The target is a CC/Se motif family (seleno)protein from Sporomusaceae.

Target sequence: MLTFTEPARSLAREKKKPVYLEMAPIINECCFAMRESPAVRFGEPRDKSLYQLASIEGLSVYVPKELPDIPLKINVRNILGWKTLFVEGWKLA

Starting nanobody, numbered sequentially along the chain: QVQLQESGGGLVQAGGSLRLSCAASGSLSGIDELGWYRQAPGKQRELVAVIFNGETRYADSVKGRFTISRDNAKNTVYLQMDSLRPEDTAVYYCNAVDLGGRIIEYWGQGTQVTVSS

Predicted complex (target, then binder):
């Protein structure tokens, strides 16, 4: 289940663009494959066939078909005045 | 776990250049934010440069002079420092932040940069 914090919703509404989660490359280790946290981006993904478009908390979100069905939260990070979105909870599930 | 080790500091004349390296033990996989901080004597540690989501940002005091970069094959973060000024004199720290669960910050030991006039 994908949710947004209130600051993340506010930032996304301010951009007036859809949001998409860009999956990281799969890293193969000995006995398993793993991935880093997805990047959160504004706009449309280049290959929409890898995504399902959803309405989440009033926002248009391109959700990757391969996104695991785990509790994930999109939050805001402020870095030198630059506000950006990130996925919280990737490693808690 | 990530352990960070800085190198490349030293004494340099104003106008000169230095390249700092930050070698990571263990994988930087799963690290969301990589940065360089500095702390001058009697001052608070300040963020100098950061990589987040493949994008870079810089403190105003270093824009156009410093460049942060990453070499994934070498598991290393760099800070290229050009047009150095005496006010850049500080201990420089490499920092890595994991935001995937609880926020976990990793810090290096620091490397001294001294810029003489």
């Amino acid at each position: 289940m994908l949710t947004f914090t209130e600051p993340a919703r506010s930032l996304a509404r301010e951009k007036k663009k859809p949001v998409y989660l860009e999956m990281a490359p799969i890293i193969n280790e000995c006995c398993f494959a793993m991935r880093e946290s997805p990047a959160v981006r504004f706009g449309e993904p280049r290959d929409k066939s890898l995504y399902q478009l959803a309405s989440i908390e009033g926002l248009s979100v391109y959700v990757p078909k391969e996104l695991p069905d785990i509790p994930l939260k999109i939050n805001v990070r402020n870095i030198l005045g630059w506000k950006t979105l990130f996925v919280e909870g990737w490693k808690l599930a | 776990q990530v352990q960070l080790q800085e190198s490349g500091g030293g004494l340099v004349q104003a106008g000169g250049s230095l390249r700092l390296s930050c070698a990571a033990s263990g994988s930087l996989s799963g690290i969301d934010e990589l940065g360089w901080y500095r702390q001058a004597p009697g001052k608070q540690r300040e963020l100098v440069a950061v990589i987040f989501n493949g994008e870079t940002r810089y403190a105003d005091s270093v824009k156009g002079r410093f460049t942060i970069s990453r070499d994934n094959a070498k598991n290393t973060v760099y800070l290229q420092m050009d047009s150095l000024r005496p006010e850049d004199t500080a201990v420089y720290y490499c920092n890595a932040v994991d935001l995937g669960g609880r926020i976990i910050e990793y810090w290096g030991q620091g490397t001294q940069v001294t810029v003489s006039s």

Nothing here was measured in an experiment: both the structures and the effects on binding are computational predictions.

The first mutant carries F52→I/R57→N, both in the nanobody's CDR2 loop, and computed binding goes down. An aromatic ring gives way to a smaller branched side chain, and a long, positive arginine to a short, neutral amide. Neither the starting nanobody nor the mutant has a reliable modelled position on the target, so the loss cannot be traced to a contact. The starting design remains the parent sequence, the one on which further changes are made.

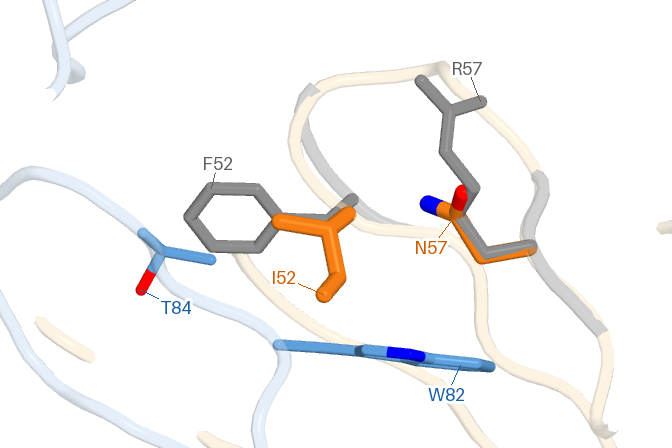
F52→I/R57→N near target W82 and T84, with the old binder laid onto the new pose, old side chains in gray, new ones in orange and target residues in blue. Dashes in these pictures mark polar contacts in a single prediction; the description keeps to bonds found in a majority of the models.

G30→N, in CDR1, is predicted to be damaging. Glycine allows backbone shapes that most other residues resist, so replacing it might strain the loop, but the complex is too uncertain to confirm that.

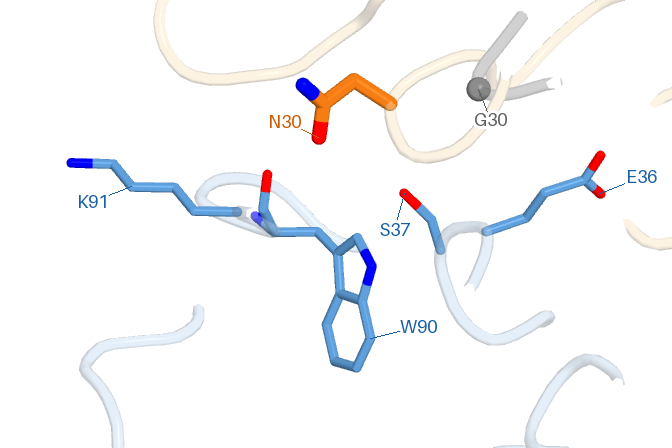
The binder's G30→N change, with target E36, S37, W90 and K91.

Pairing a CDR2 change with one in CDR3, R57→S/G101→A lowers computed binding. Serine removes a positive charge, while alanine adds a methyl group at a flexible spot. With no dependable structure, either could be responsible.

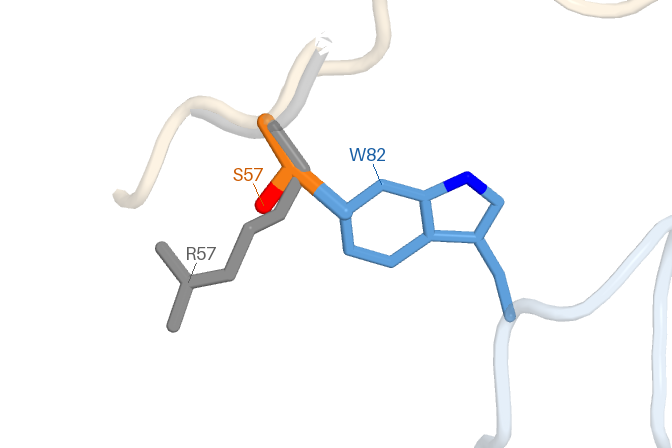
R57→S beside target W82, with the old binder overlaid on the new pose.

With N53→E in CDR2, computed binding falls. A neutral amide becomes a longer, negatively charged side chain. Such a charge generally needs a well-placed partner to pay for leaving water, and the prediction does not settle whether it has one.

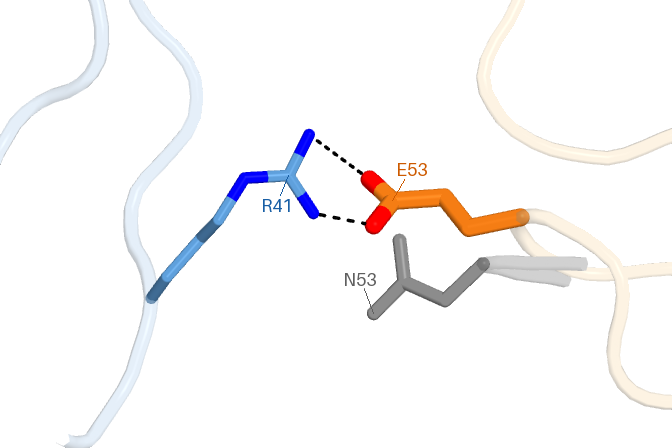
An overlay of N53→E on the new pose, showing target R41.

The CDR2 change F52→L is predicted to be damaging. Leucine keeps the position hydrophobic but gives up the flat ring. This suggests that size or shape matters here, although the nanobody's placement is too doubtful to say what the ring touches.

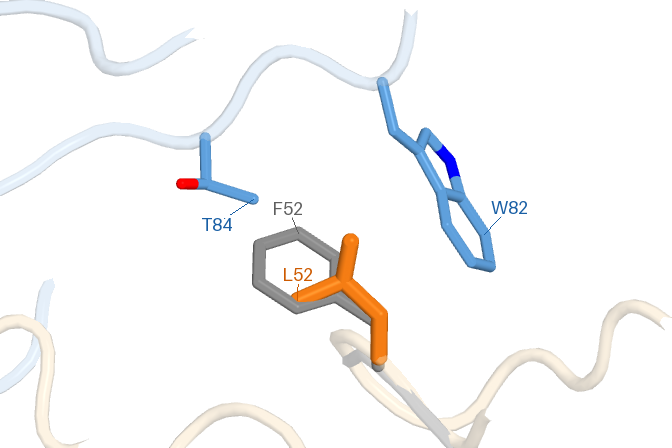
F52→L in an overlay on the new pose, with target W82 and T84.

D32→K/D98→E, spanning CDR1 and CDR3, leaves computed binding about where it was. Unlike the parent sequence, this mutant settles into a credible complex. Its K32 forms a salt bridge with target E36 and a hydrogen bond to the backbone of target S37, while its E98 makes no lasting contact.

Lysine is a natural partner for a target glutamate, yet these contacts bring no net predicted gain, and they do not reveal why. Neither change is carried forward.

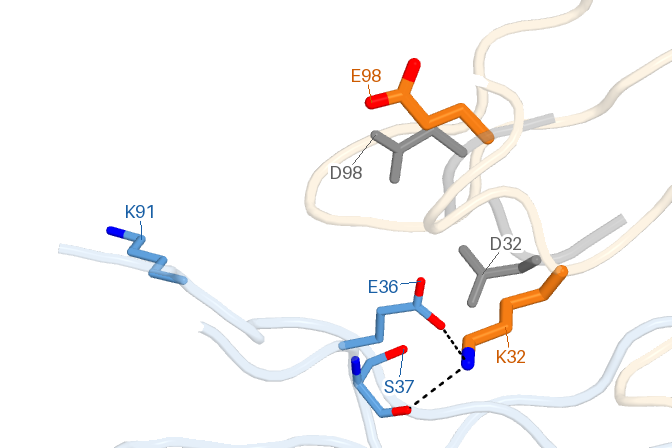
D32→K/D98→E on the binder, with E36, S37 and K91 on the target.

Computed binding drops for A59→I/G100→Y. Both changes add bulk, a branched hydrocarbon in CDR2 and an aromatic ring in CDR3. Crowding or lost flexibility could be the cause, but there are no trustworthy contacts to check.

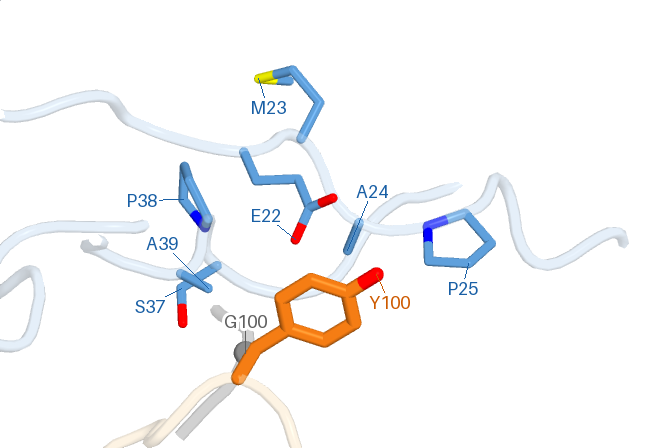
G100→Y overlaid on the new pose, among target residues E22 to P25 and S37 to A39.

Y58→V/G100→M is predicted to be damaging. It trims an aromatic residue in CDR2 and puts a long, flexible side chain in place of a CDR3 glycine. The binding geometry is unresolved, and this pair alone cannot separate the two effects.

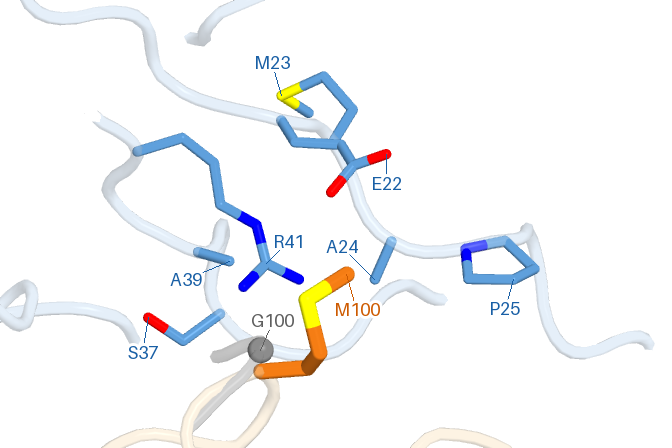
G100→M in an overlay on the new pose, with target E22 to P25, S37, A39 and R41.

R57→Y/G100→F places aromatic rings in both CDR2 and CDR3, and computed binding goes down. No clear interface emerges to explain it. Every replacement of the binder's G100 so far has come with a loss, though always alongside another change.

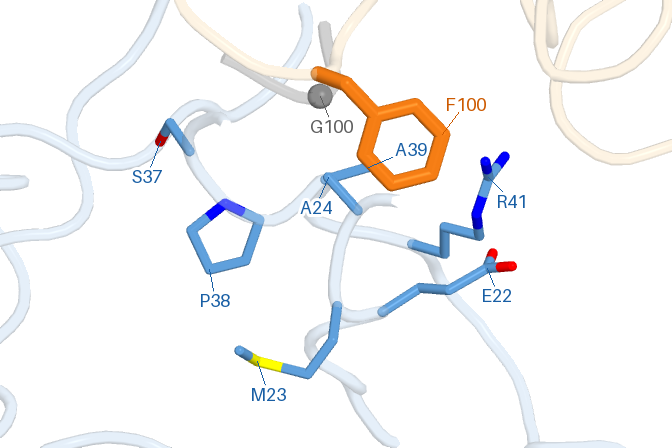
G100→F superposed on the new pose, near target E22 to A24, S37 to A39 and R41.

N53→S, in CDR2, is predicted to be tolerated, with little difference from the parent sequence. Serine is small, polar and neutral, which may make it a closer stand-in for asparagine than glutamate is. Its contacts remain uncertain, and the change is not kept.

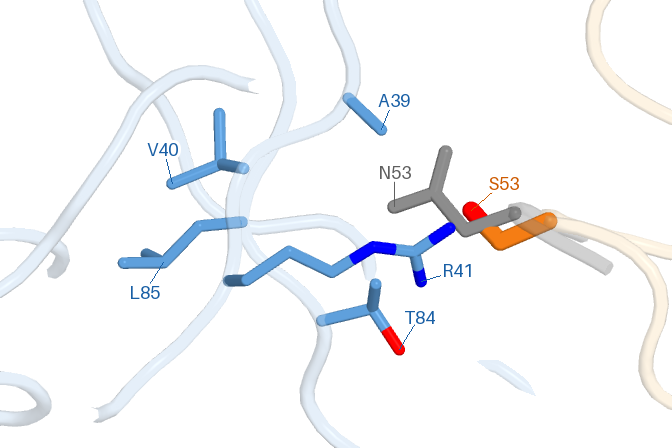
The binder's N53→S change, with target A39, V40, R41, T84 and L85.

On its own, F52→I reduces computed binding, so it needs no help from R57→N to do predicted harm. The model again offers no firm contacts. Still, isoleucine and leucine both fall short of phenylalanine, which implies that hydrophobicity alone is not enough at this CDR2 position.

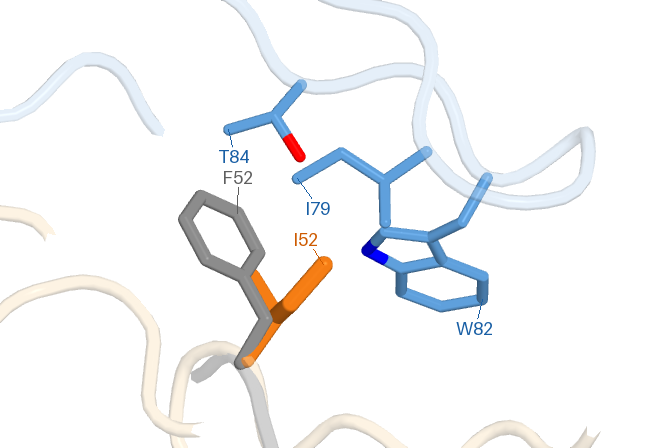
F52→I with target I79, W82 and T84, the old binder laid onto the new pose.

Taken alone, G100→M is predicted to be damaging. Together with the tyrosine and phenylalanine mutants, this suggests that this point in CDR3 has little room for a large side chain or needs glycine's backbone freedom. The modelled complex is too ambiguous to choose between those readings.

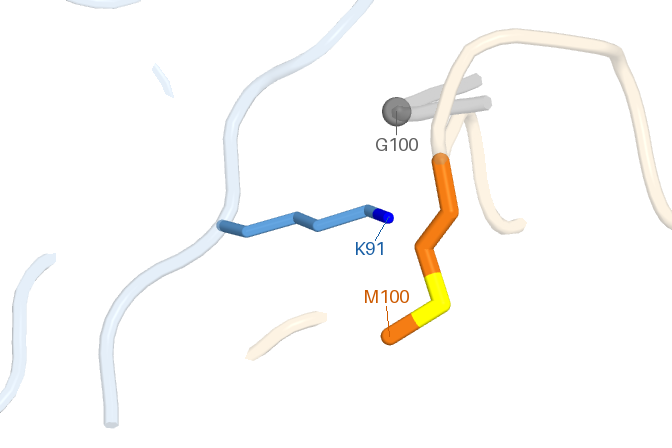
An overlay of G100→M on the new pose, showing target K91.

For R57→S/L99→R, computed binding declines. The pair removes an arginine from CDR2 and adds one to CDR3, preserving net charge while sacrificing a hydrophobic leucine. Without a settled binding position, neither change can be singled out.

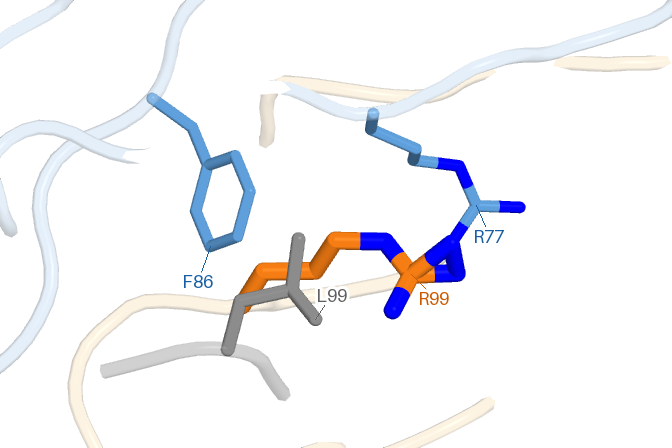
The binder's L99→R change beside target R77 and F86.

V50→T/F52→I, both in CDR2, sends computed binding down. Threonine resembles valine in shape but swaps a methyl for a hydroxyl. Since F52→I is already unfavorable alone and the contacts are unclear, this says little about position 50.

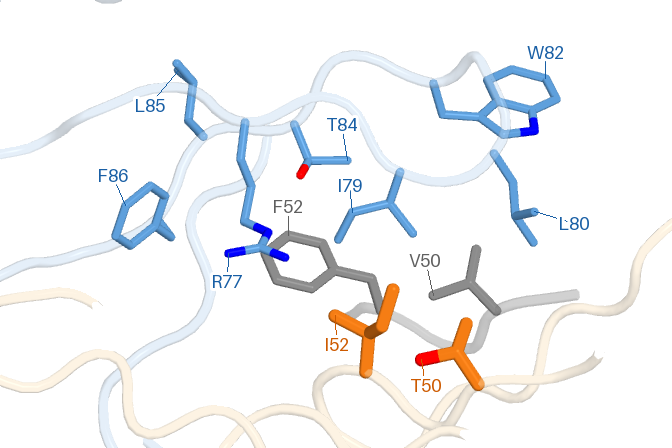
V50→T/F52→I with target residues including R77, I79, L80, W82 and F86.

In CDR1, E33→T is predicted to be damaging. The side chain loses both its reach and its negative charge. Either might matter, but no convincing complex is available to show how.

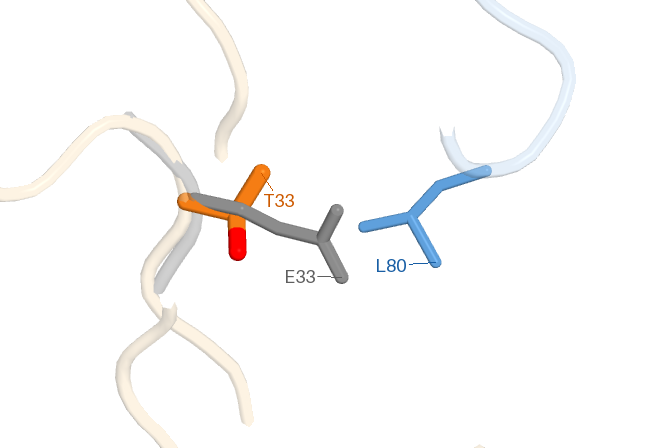
E33→T overlaid on the new pose, next to target L80.

E33→Y lowers computed binding as well, also without a well-defined interface. A small neutral residue and a large one now both do worse than glutamate, which points to charge as the useful property. The parent sequence is still the starting nanobody.

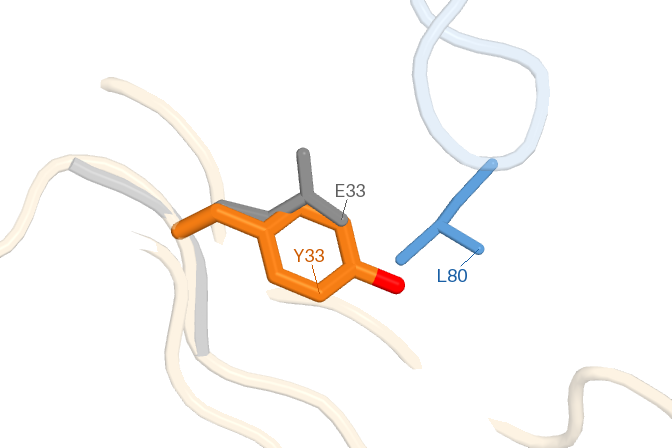
E33→Y and target L80, with the old binder superposed on the new pose.

With R57→H in CDR2, computed binding goes up. Where the arginine version has no reliable placement, this mutant adopts a well-defined one, with H57 resting against target W82. Histidine's compact, mostly uncharged ring can lie against the broad face of a tryptophan. Removing a positive charge may also help near a target surface that carries R41, R77 and K91.

Asparagine, serine and tyrosine appear at position 57 only in double mutants, so their losses do not establish that histidine is the only option. R57→H is carried forward into the new parent sequence.

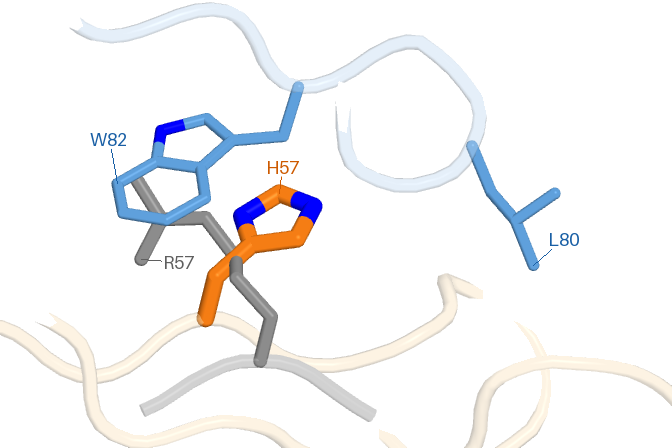
The binder's R57→H change, with target L80 and W82.

D98→N/L99→V, at neighboring CDR3 positions, is predicted to be severely damaging. In the parent sequence, D98 forms a salt bridge with target K91, and L99 nestles against target R77 and F86. In the mutant, the nanobody no longer finds a dependable position at all.

Asparagine removes the charge behind that salt bridge, and the shorter valine may fail to reach the surface that leucine covers. Either could contribute, and both changes are dropped.

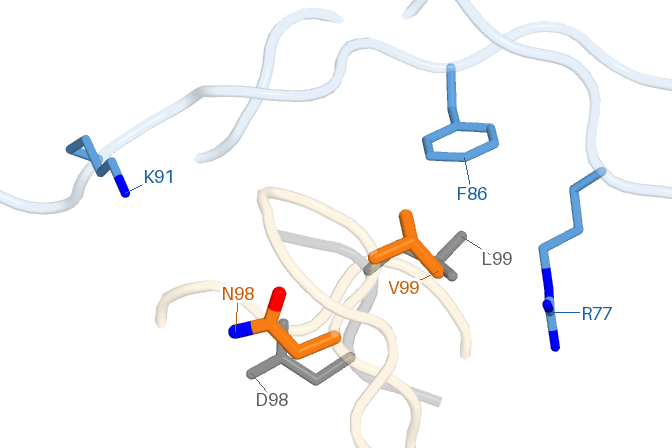
D98→N/L99→V on the binder, with R77, F86 and K91 on the target.

N53→F/D98→N, in CDR2 and CDR3, raises computed binding by a large margin. The old N53 touches target A39 and makes a backbone hydrogen bond with target R41. F53 keeps both interactions and extends across target S37 and P38. Proline and alanine offer nonpolar surface that plausibly suits a phenyl ring, which would also fit the lack of benefit from serine and the loss with glutamate.

Meanwhile, N98 gives up the salt bridge that D98 makes with target K91 and finds no steady replacement. Elsewhere, the binder's E55 gains packing against target R41, and its F52 loses contact with target F86. The wider footprint of F53 is an appealing explanation, but neither change is tested alone, so the credit belongs to the pair. Because D98→N is compatible with a large gain here, L99→V becomes the likelier culprit in the previous mutant, alone or in combination. Both N53→F and D98→N are kept.

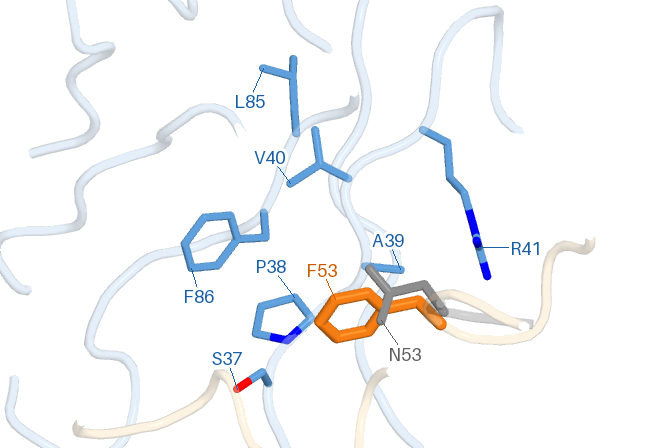
The binder's N53→F change, with target S37 to R41, L85 and F86.

The best design overall is N53→F/R57→H/D98→N, which has a confidently modelled interface and far better computed binding than the starting nanobody.

Final sequence: QVQLQESGGGLVQAGGSLRLSCAASGSLSGIDELGWYRQAPGKQRELVAVIFFGETHYADSVKGRFTISRDNAKNTVYLQMDSLRPEDTAVYYCNAVNLGGRIIEYWGQGTQVTVSS

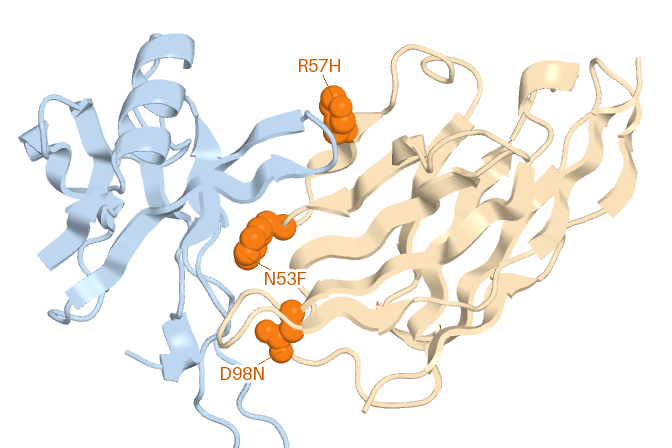
The whole final complex, with the target in pale blue, the binder in pale orange and the side chains that differ from the start as orange spheres.

For this target, the predictions favor a CDR2 rich in rings. The binder's F52 lies against target R77, I79, W82 and T84, its F53 covers target S37 to A39, and its H57 joins V50 against target W82. The nanobody framework extends this largely hydrophobic patch, with Y37 meeting target L80 and L47 meeting target I79 and L80, although neither framework position is varied here.

Around that packing, the model pairs acidic side chains with the target's arginines. The binder's E33 and E105 form salt bridges with target R77, and its E55 forms one with target R41. Of these, only E33 has support from mutants. In CDR3, the predictions favor a hydrophobic residue with leucine's reach at 99, against target R77 and F86. They also favor glycine at 100, whose backbone hydrogen-bonds to the backbone of target W90 and K91. The salt bridge from position 98 appears dispensable, at least when F53 is present.

The changes to avoid, by the same predictions, are swapping the ring at 52 for an aliphatic side chain, neutralizing E33, putting glutamate at 53 or asparagine at 30, and adding bulk at 100. Replacing L99 also looks risky, though that evidence comes only from double mutants.